Mutating a minibinder against a HIT domain-containing protein

The target is a HIT domain-containing protein.

Target sequence: MFALDPRLQQDTLSIGDFPLCRLLLSNDSNYPWFILVPRREAISEIFQLDVAEQQQLWQETTALSQVLKDSFDADKLNVAALGNVVSQLHMHVIVRKREDAAWPAPVWGKQPAKPYSSEQIAAIRERLRLILTDDFTFLEG

Starting binder sequence: MKKHNYYKIFMTEFRQALADDESGNPEAALKEMYSLFKYVLNKLLKKGDYEEAIELIEDFIEFLEDAIAEIKEKAKQ

Here is the predicted structure of the unmutated complex.
Amino acid sequence: MFALDPRLQQDTLSIGDFPLCRLLLSNDSNYPWFILVPRREAISEIFQLDVAEQQQLWQETTALSQVLKDSFDADKLNVAALGNVVSQLHMHVIVRKREDAAWPAPVWGKQPAKPYSSEQIAAIRERLRLILTDDFTFLEG
Amino acid sequence: MKKHNYYKIFMTEFRQALADDESGNPEAALKEMYSLFKYVLNKLLKKGDYEEAIELIEDFIEFLEDAIAEIKEKAKQ
């Protein structure tokens, strides 16, 4: 049975599921910071997924990237599989703007996370319902 | 029948940016909401969902009108 690492669960908001990945939003309002977690047991590295799953992971990562690039007015997307603290495989997809708090550096370690307010969470969940309409199933909060 | 409250999505983002005197960026929020508007509008038109597209446009117009009013009110302070 698939389960999120407790630290990912604690530090994120669960949004919904693509065919392979659970989509999470990092609880840091400094950046629109999304995380894809393949719903497979005992996977810590990309090569541990079979070839079809690796292709599916990439398809979901790039589809999300395109939607975010267009709908979030992004200057760039950062895509990374950094996972030294949480070993469960997860792919970061981060909307970057030249004016954001960390530009041009990676977002890790630049400043403390700024949690979303309840109103912000409600708004961003509704915003995501407008843009994630294909092969995606929303989870309740 | 209205499927989404587009107005609320736009106004929530803009209002929060306008109210935050320290780190708020209402211009960036407006640009972002316009990007969202264009993205959703393009999808609706491609699918032939013209009635929903009209509703989106109407909500965006109302949002812009109310954003002006909020800016005017803040300017009185």

The structures and binding outcomes here are all predictions, with no affinity measurements behind them.

The first candidate, T12H, is predicted to bind about as strongly as the starting design. Thr12, in the binder's first helix, rests against the target's Glu119 and Ala123. Histidine keeps only Ala123, while binder Glu13 gains a salt bridge to target Arg127, which may offset the loss. Threonine stays.

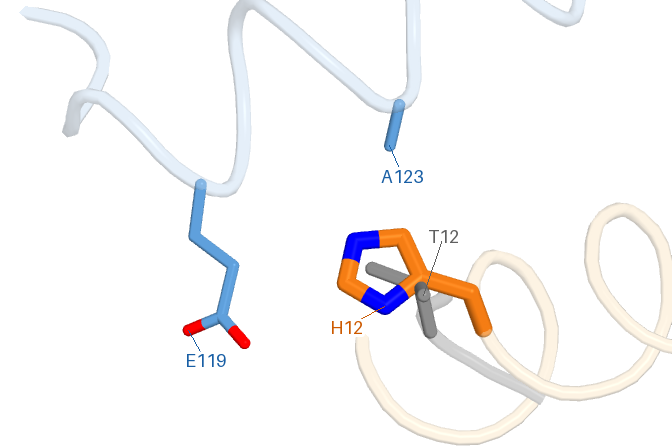
T12H beside target Glu119 and Ala123, with the old side chain gray, the new one orange and target residues blue. The close-ups each come from a single predicted structure, whose polar contacts are dashed; the text follows the consensus of the predictions, so the two can differ.

Q16N, E32S and L36V together leave the predicted hold on the target looser. Glu32, in the binder's second helix, forms salt bridges with target Lys97 and Arg127; uncharged serine manages only a hydrogen bond to Arg127. Val36 still meets Arg127, but the shorter Asn16 hardly reaches target Gln120. The lost charge is a plausible cause, though the mutations cannot be separated.

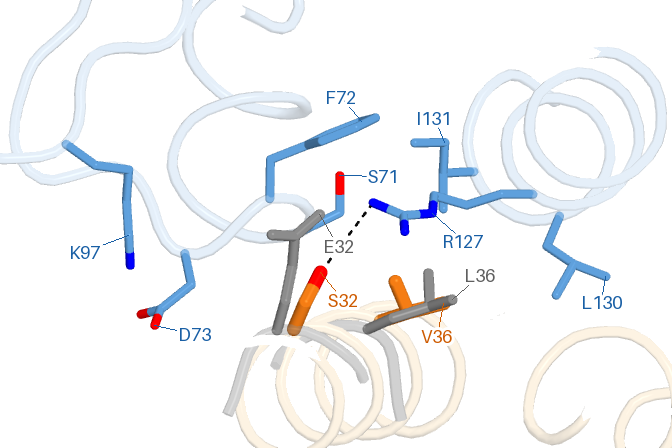
E32S and L36V near target Phe72, Lys97 and Arg127.

With Q16M, E32P and L36Y, predicted binding goes down. Met16 adds contact with target Tyr116, and Tyr36 spreads across target Arg127, Leu130 and Ile131. Proline, however, gives up the Glu32 salt bridges and tends to distort helices, which may outweigh those gains. The starting design remains the best so far.

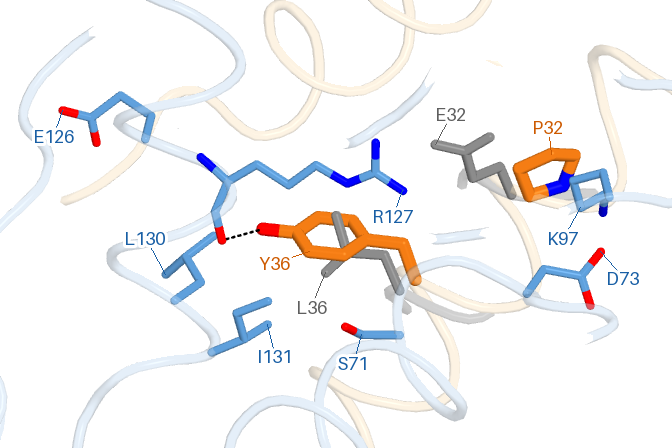
E32P and L36Y near target Lys97, Arg127, Leu130 and Ile131.

The variant with I9V, A19E and D20N is predicted to bind more strongly. Ile9, in the first helix, lies against target Glu126, Arg127 and Leu130; the smaller valine sits by Glu119 and Ala123 instead, and binder Asn5 gains a backbone hydrogen bond to Glu126. Neither Glu19 nor Asn20 makes lasting contact. A reseated helix may explain the gain, but no single mutation can take the credit. All three carry forward.

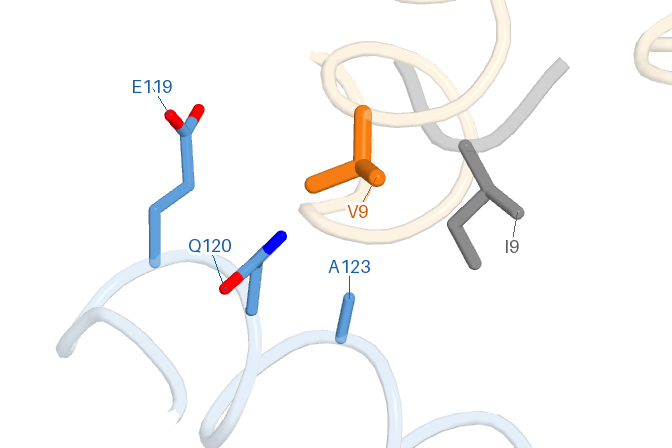
I9V near target Glu119, Gln120 and Ala123, with the old binder laid onto the new pose.

N5R with K31E loosens the modelled hold relative to this new best design. Asn5, in the binder's opening loop, nestles against target Ala122 and Ala123 and hydrogen-bonds to Glu126; arginine only grazes Leu130, and the pose shifts. In the second helix, Glu31 puts a negative charge beside target Asp73, where lysine was complementary. Either change could hurt.

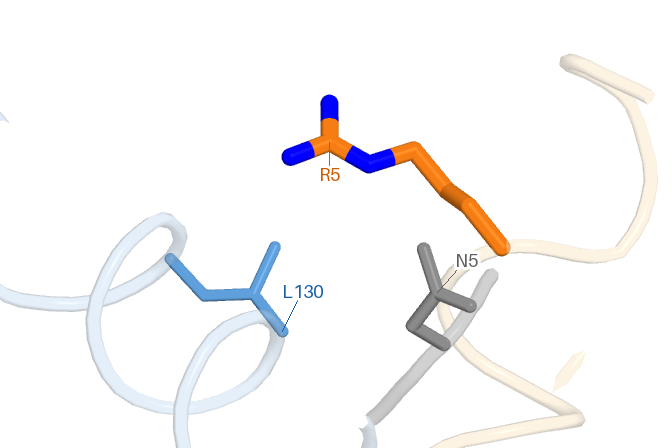
N5R near target Leu130, with the old binder laid onto the new pose.

Predicted binding falls with K31W and K43V. Tryptophan largely loses the contact of Lys31 with target Asp73. Farther along the second helix, valine cannot replace the hydrogen bond from Lys43 to target Thr133, and the pose shifts. These polar partners seem poorly served by hydrophobic side chains.

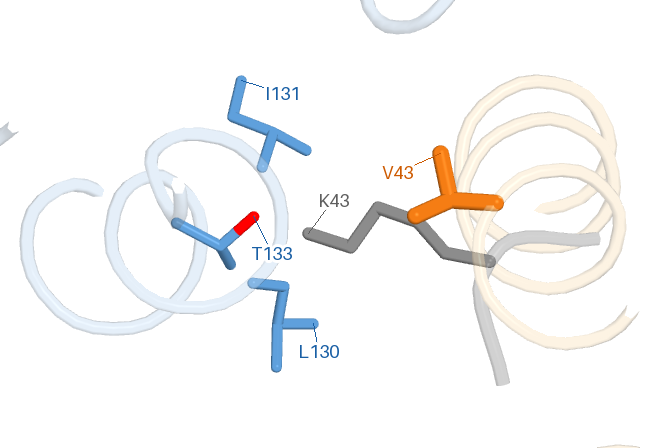
K43V near target Leu130, Ile131 and Thr133.

The A28G and Y39L variant is expected to bind far less strongly. Tyr39, in the second helix, covers target Val67, Asp70, Ser71 and Ile131. Leucine no longer reaches Val67, and the binder's hydrogen bond to Thr133 disappears too. Position 28 has no stable contact either way, but glycine may weaken the helix, so the missing ring need not be the whole story.

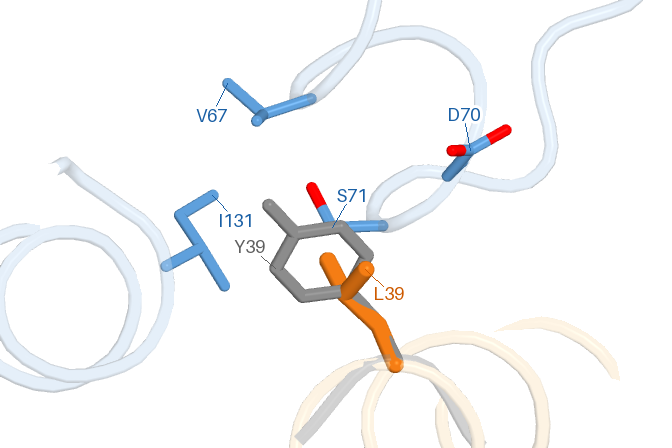
Y39L against target Val67, Asp70, Ser71 and Ile131.

N5H, K31Y and E32Q leave the computed hold looser. His5 loses the asparagine's hydrogen bonds to target Glu126, Tyr31 scarcely meets target Asp73, and the pose shifts. Gln32 has nearly the shape of glutamate but cannot form its salt bridges to target Lys97 and Arg127, again suggesting that charge matters here.

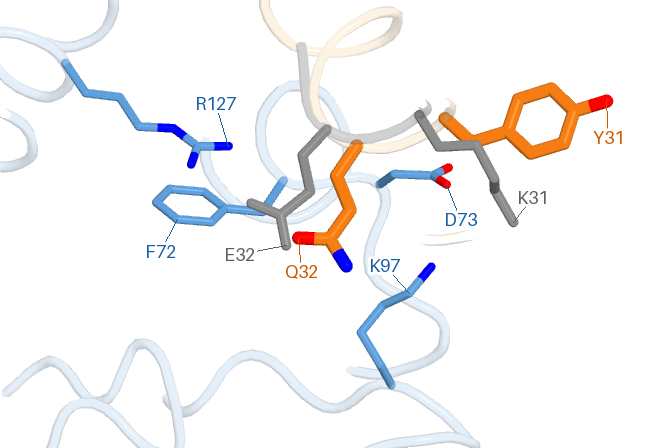
E32Q and K31Y near target Phe72, Asp73, Lys97 and Arg127.

With Q16M alone, predicted binding goes up. In the best design so far, Gln16 has no lasting partner, whereas methionine lies against target Tyr116 and Gln120, its flexible, nonpolar chain presumably suiting the aromatic ring. The pose shifts, trading the binder's Asn5 contacts for a hydrogen bond from its His4 to target Glu126. Met16 is kept, and its earlier showing probably reflects the mutations that accompanied it.

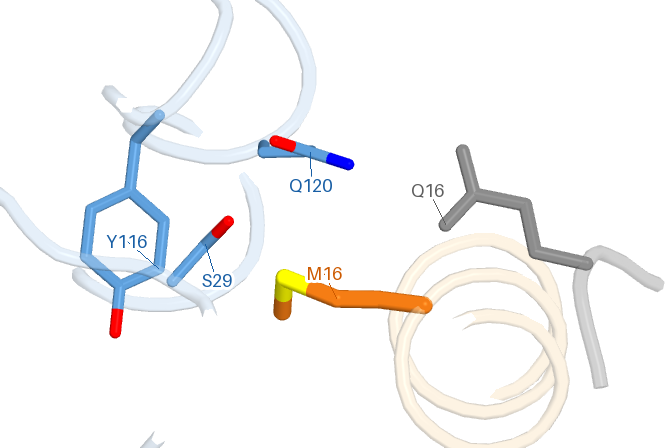
Q16M near target Ser29, Tyr116 and Gln120, with the old binder laid onto the new pose.

The M33L and S35A variant is predicted to bind less strongly. Both sit in the second helix: leucine loses the faint contact of Met33 with target Arg127, and alanine still touches target Asp73, as serine does. Elsewhere, binder His4 loses its hydrogen bond and Thr12 leaves target Glu119 and Ala123. The local changes alone do little to explain the result.

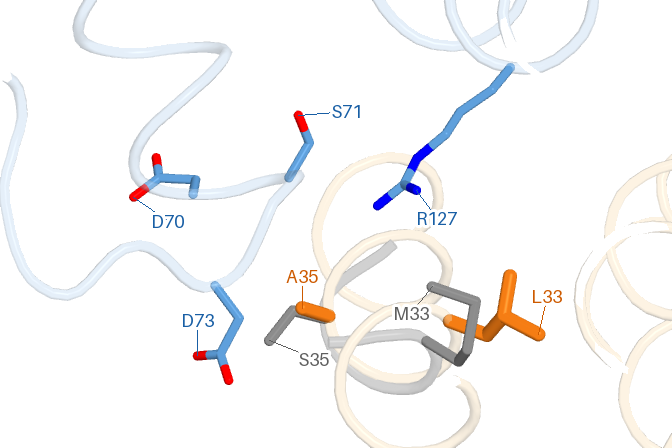
S35A and M33L near target Asp70, Ser71, Asp73 and Arg127.

V9F leaves the predicted hold much looser. Val9 now rests on target Glu126 and Arg127, and phenylalanine adds Leu130. But binder His4 loses its hydrogen bond to Glu126, Thr12 leaves Ala123, and Glu13 loses a hydrogen bond to the backbone of target Ile124. The ring may be too bulky to let the first helix settle.

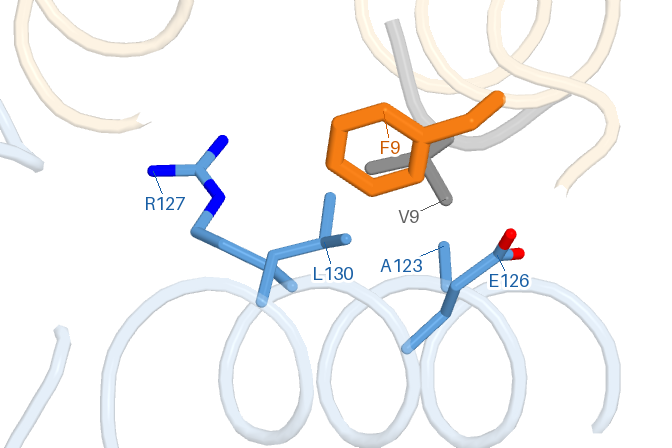
V9F against target Ala123, Glu126, Arg127 and Leu130.

Predicted binding stays about level with A28V and Y39F. Val28 picks up contact with target Glu99, while Phe39 covers the same patch as tyrosine, including the target Val67 that leucine missed. The ring therefore seems to matter more than its hydroxyl. Neither mutation is kept.

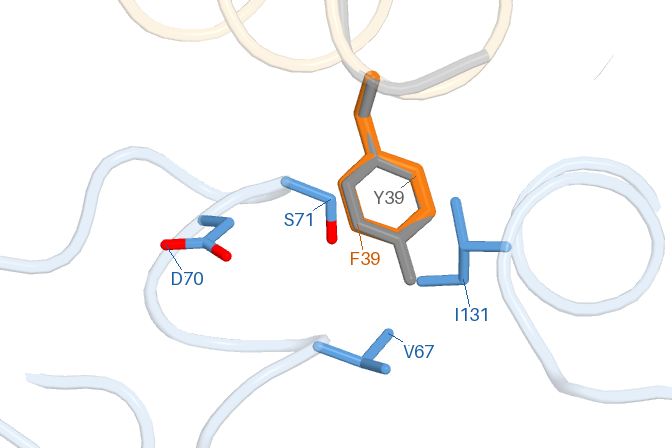
Y39F against target Val67, Asp70, Ser71 and Ile131.

The L36F and K43R variant is expected to bind more strongly. Leu36 meets only target Arg127; phenylalanine extends over the hydrophobic Leu130 and Ile131, and its backbone hydrogen-bonds to that of target Ser71. Arg43 retains the lysine's hydrogen bond to target Thr133 and adds a salt bridge to Asp134. Either or both could be responsible, and both carry forward. Tyr36 covers the same surface in an earlier, losing candidate, but that one also lacks Glu32.

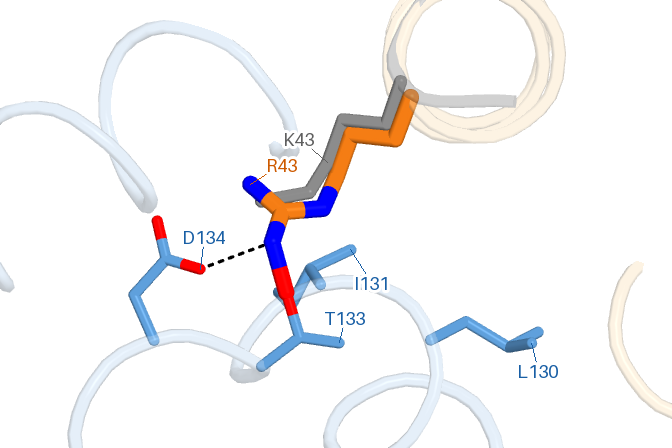
K43R near target Leu130, Ile131, Thr133 and Asp134.

G24Y greatly loosens the modelled hold. Position 24 lies in the loop between the binder's helices, and neither residue there makes lasting contact with the target. Yet binder Val9 leaves target Glu126 and Arg127, and His4 loses its hydrogen bond. Glycine may allow a turn that tyrosine resists, altering how the helices are presented.

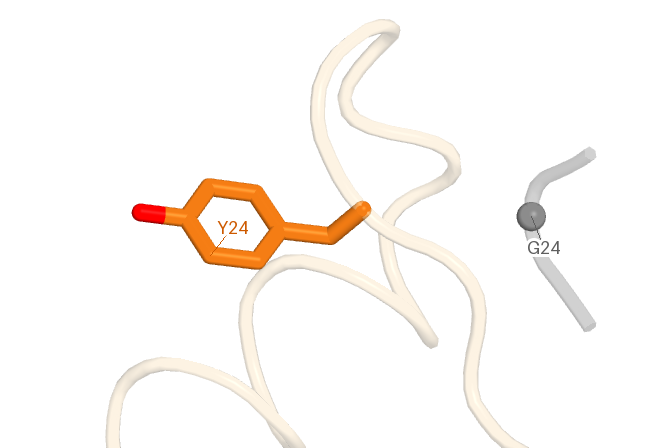
G24Y with the old binder laid onto the new pose and no target residue close enough to draw.

With E13N and G24Y together, predicted binding drops sharply. Glu13, in the first helix, touches target Ile124 and forms a salt bridge with Arg127; here asparagine has no stable partner, nor does Tyr24. Since G24Y is so costly by itself, this says little about Asn13.

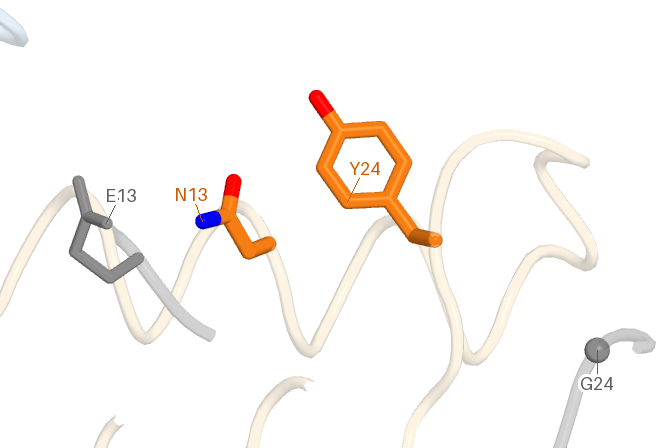
E13N and G24Y with the old binder laid onto the new pose and no target residue close enough to draw.

The D21H variant is predicted to bind less strongly. Asp21, in the connecting loop, sits close to the like charge of target Glu99, and histidine removes that repulsion while keeping the contact. However, binder Glu22 loses target Glu99 and Ala101, and Glu32 loses its salt bridge to Lys97. Aspartate may help shape the loop enough to justify its awkward charge.

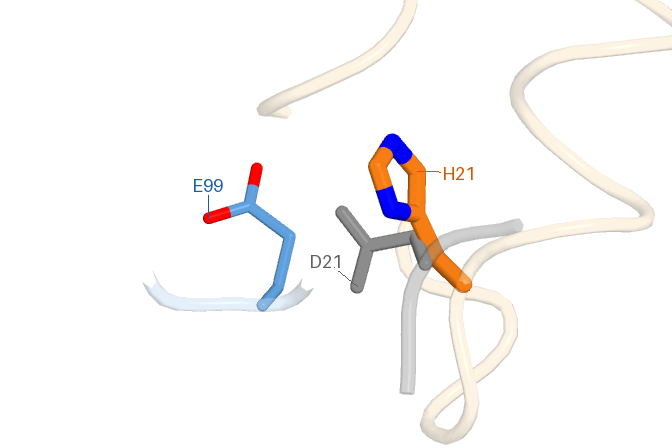
D21H beside target Glu99.

E13N alone leaves the predicted hold about as it was. The salt bridge to target Arg127 goes, but asparagine hydrogen-bonds to that arginine and to the backbone of target Ala123, apparently a fair exchange. This points to G24Y as the main trouble in the paired candidate. Glu13 stays.

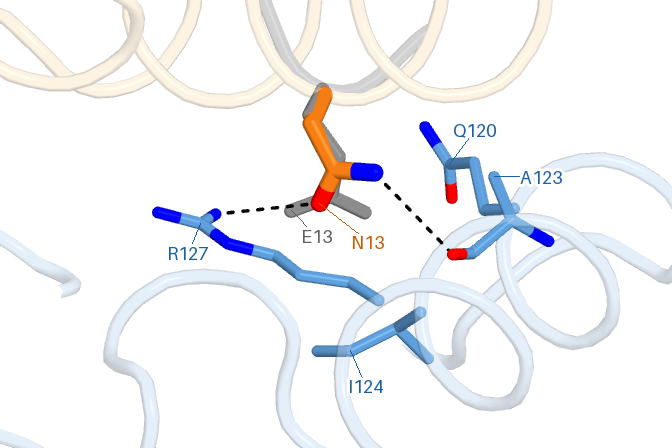
E13N near target Gln120, Ala123, Ile124 and Arg127.

The best design overall carries I9V, Q16M, A19E, D20N, L36F and K43R. It is predicted to bind far better than the start, with a confidently modelled interface in which Glu19 now forms a salt bridge with target Lys114 and Asn20 hydrogen-bonds to the backbone of target Ser29.

Final binder sequence: MKKHNYYKVFMTEFRMALENDESGNPEAALKEMYSFFKYVLNRLLKKGDYEEAIELIEDFIEFLEDAIAEIKEKAKQ

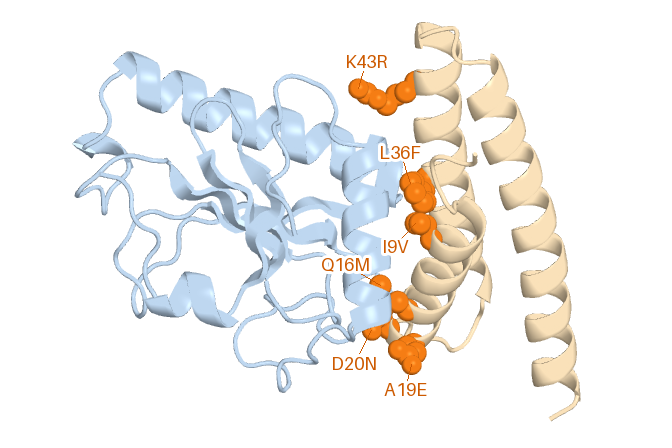
The whole final complex, with the target pale blue, the binder pale orange and side chains that differ from the start as orange spheres.

For this target, the predictions favor two helices gathered around its Arg127. On the binder's first helix, that means a compact residue such as valine at 9, methionine at 16 against target Tyr116 and Gln120, and a polar partner for Arg127 at 13, charged or not. On the second, they favor glutamate at 32 for target Lys97 and Arg127, phenylalanine at 36 over Leu130 and Ile131, an aromatic ring at 39 reaching Val67, and arginine at 43 for Thr133 and Asp134, although the evidence for these comes from combined mutations.

The clearest things to avoid are a bulky ring at binder position 9, tyrosine in place of the loop's Gly24, and histidine in place of Asp21. Candidates that replace the binder's Lys31 or Glu32 also fare worse in the predictions. An added contact or a relieved repulsion seems to help only when the rest of the binder stays well seated.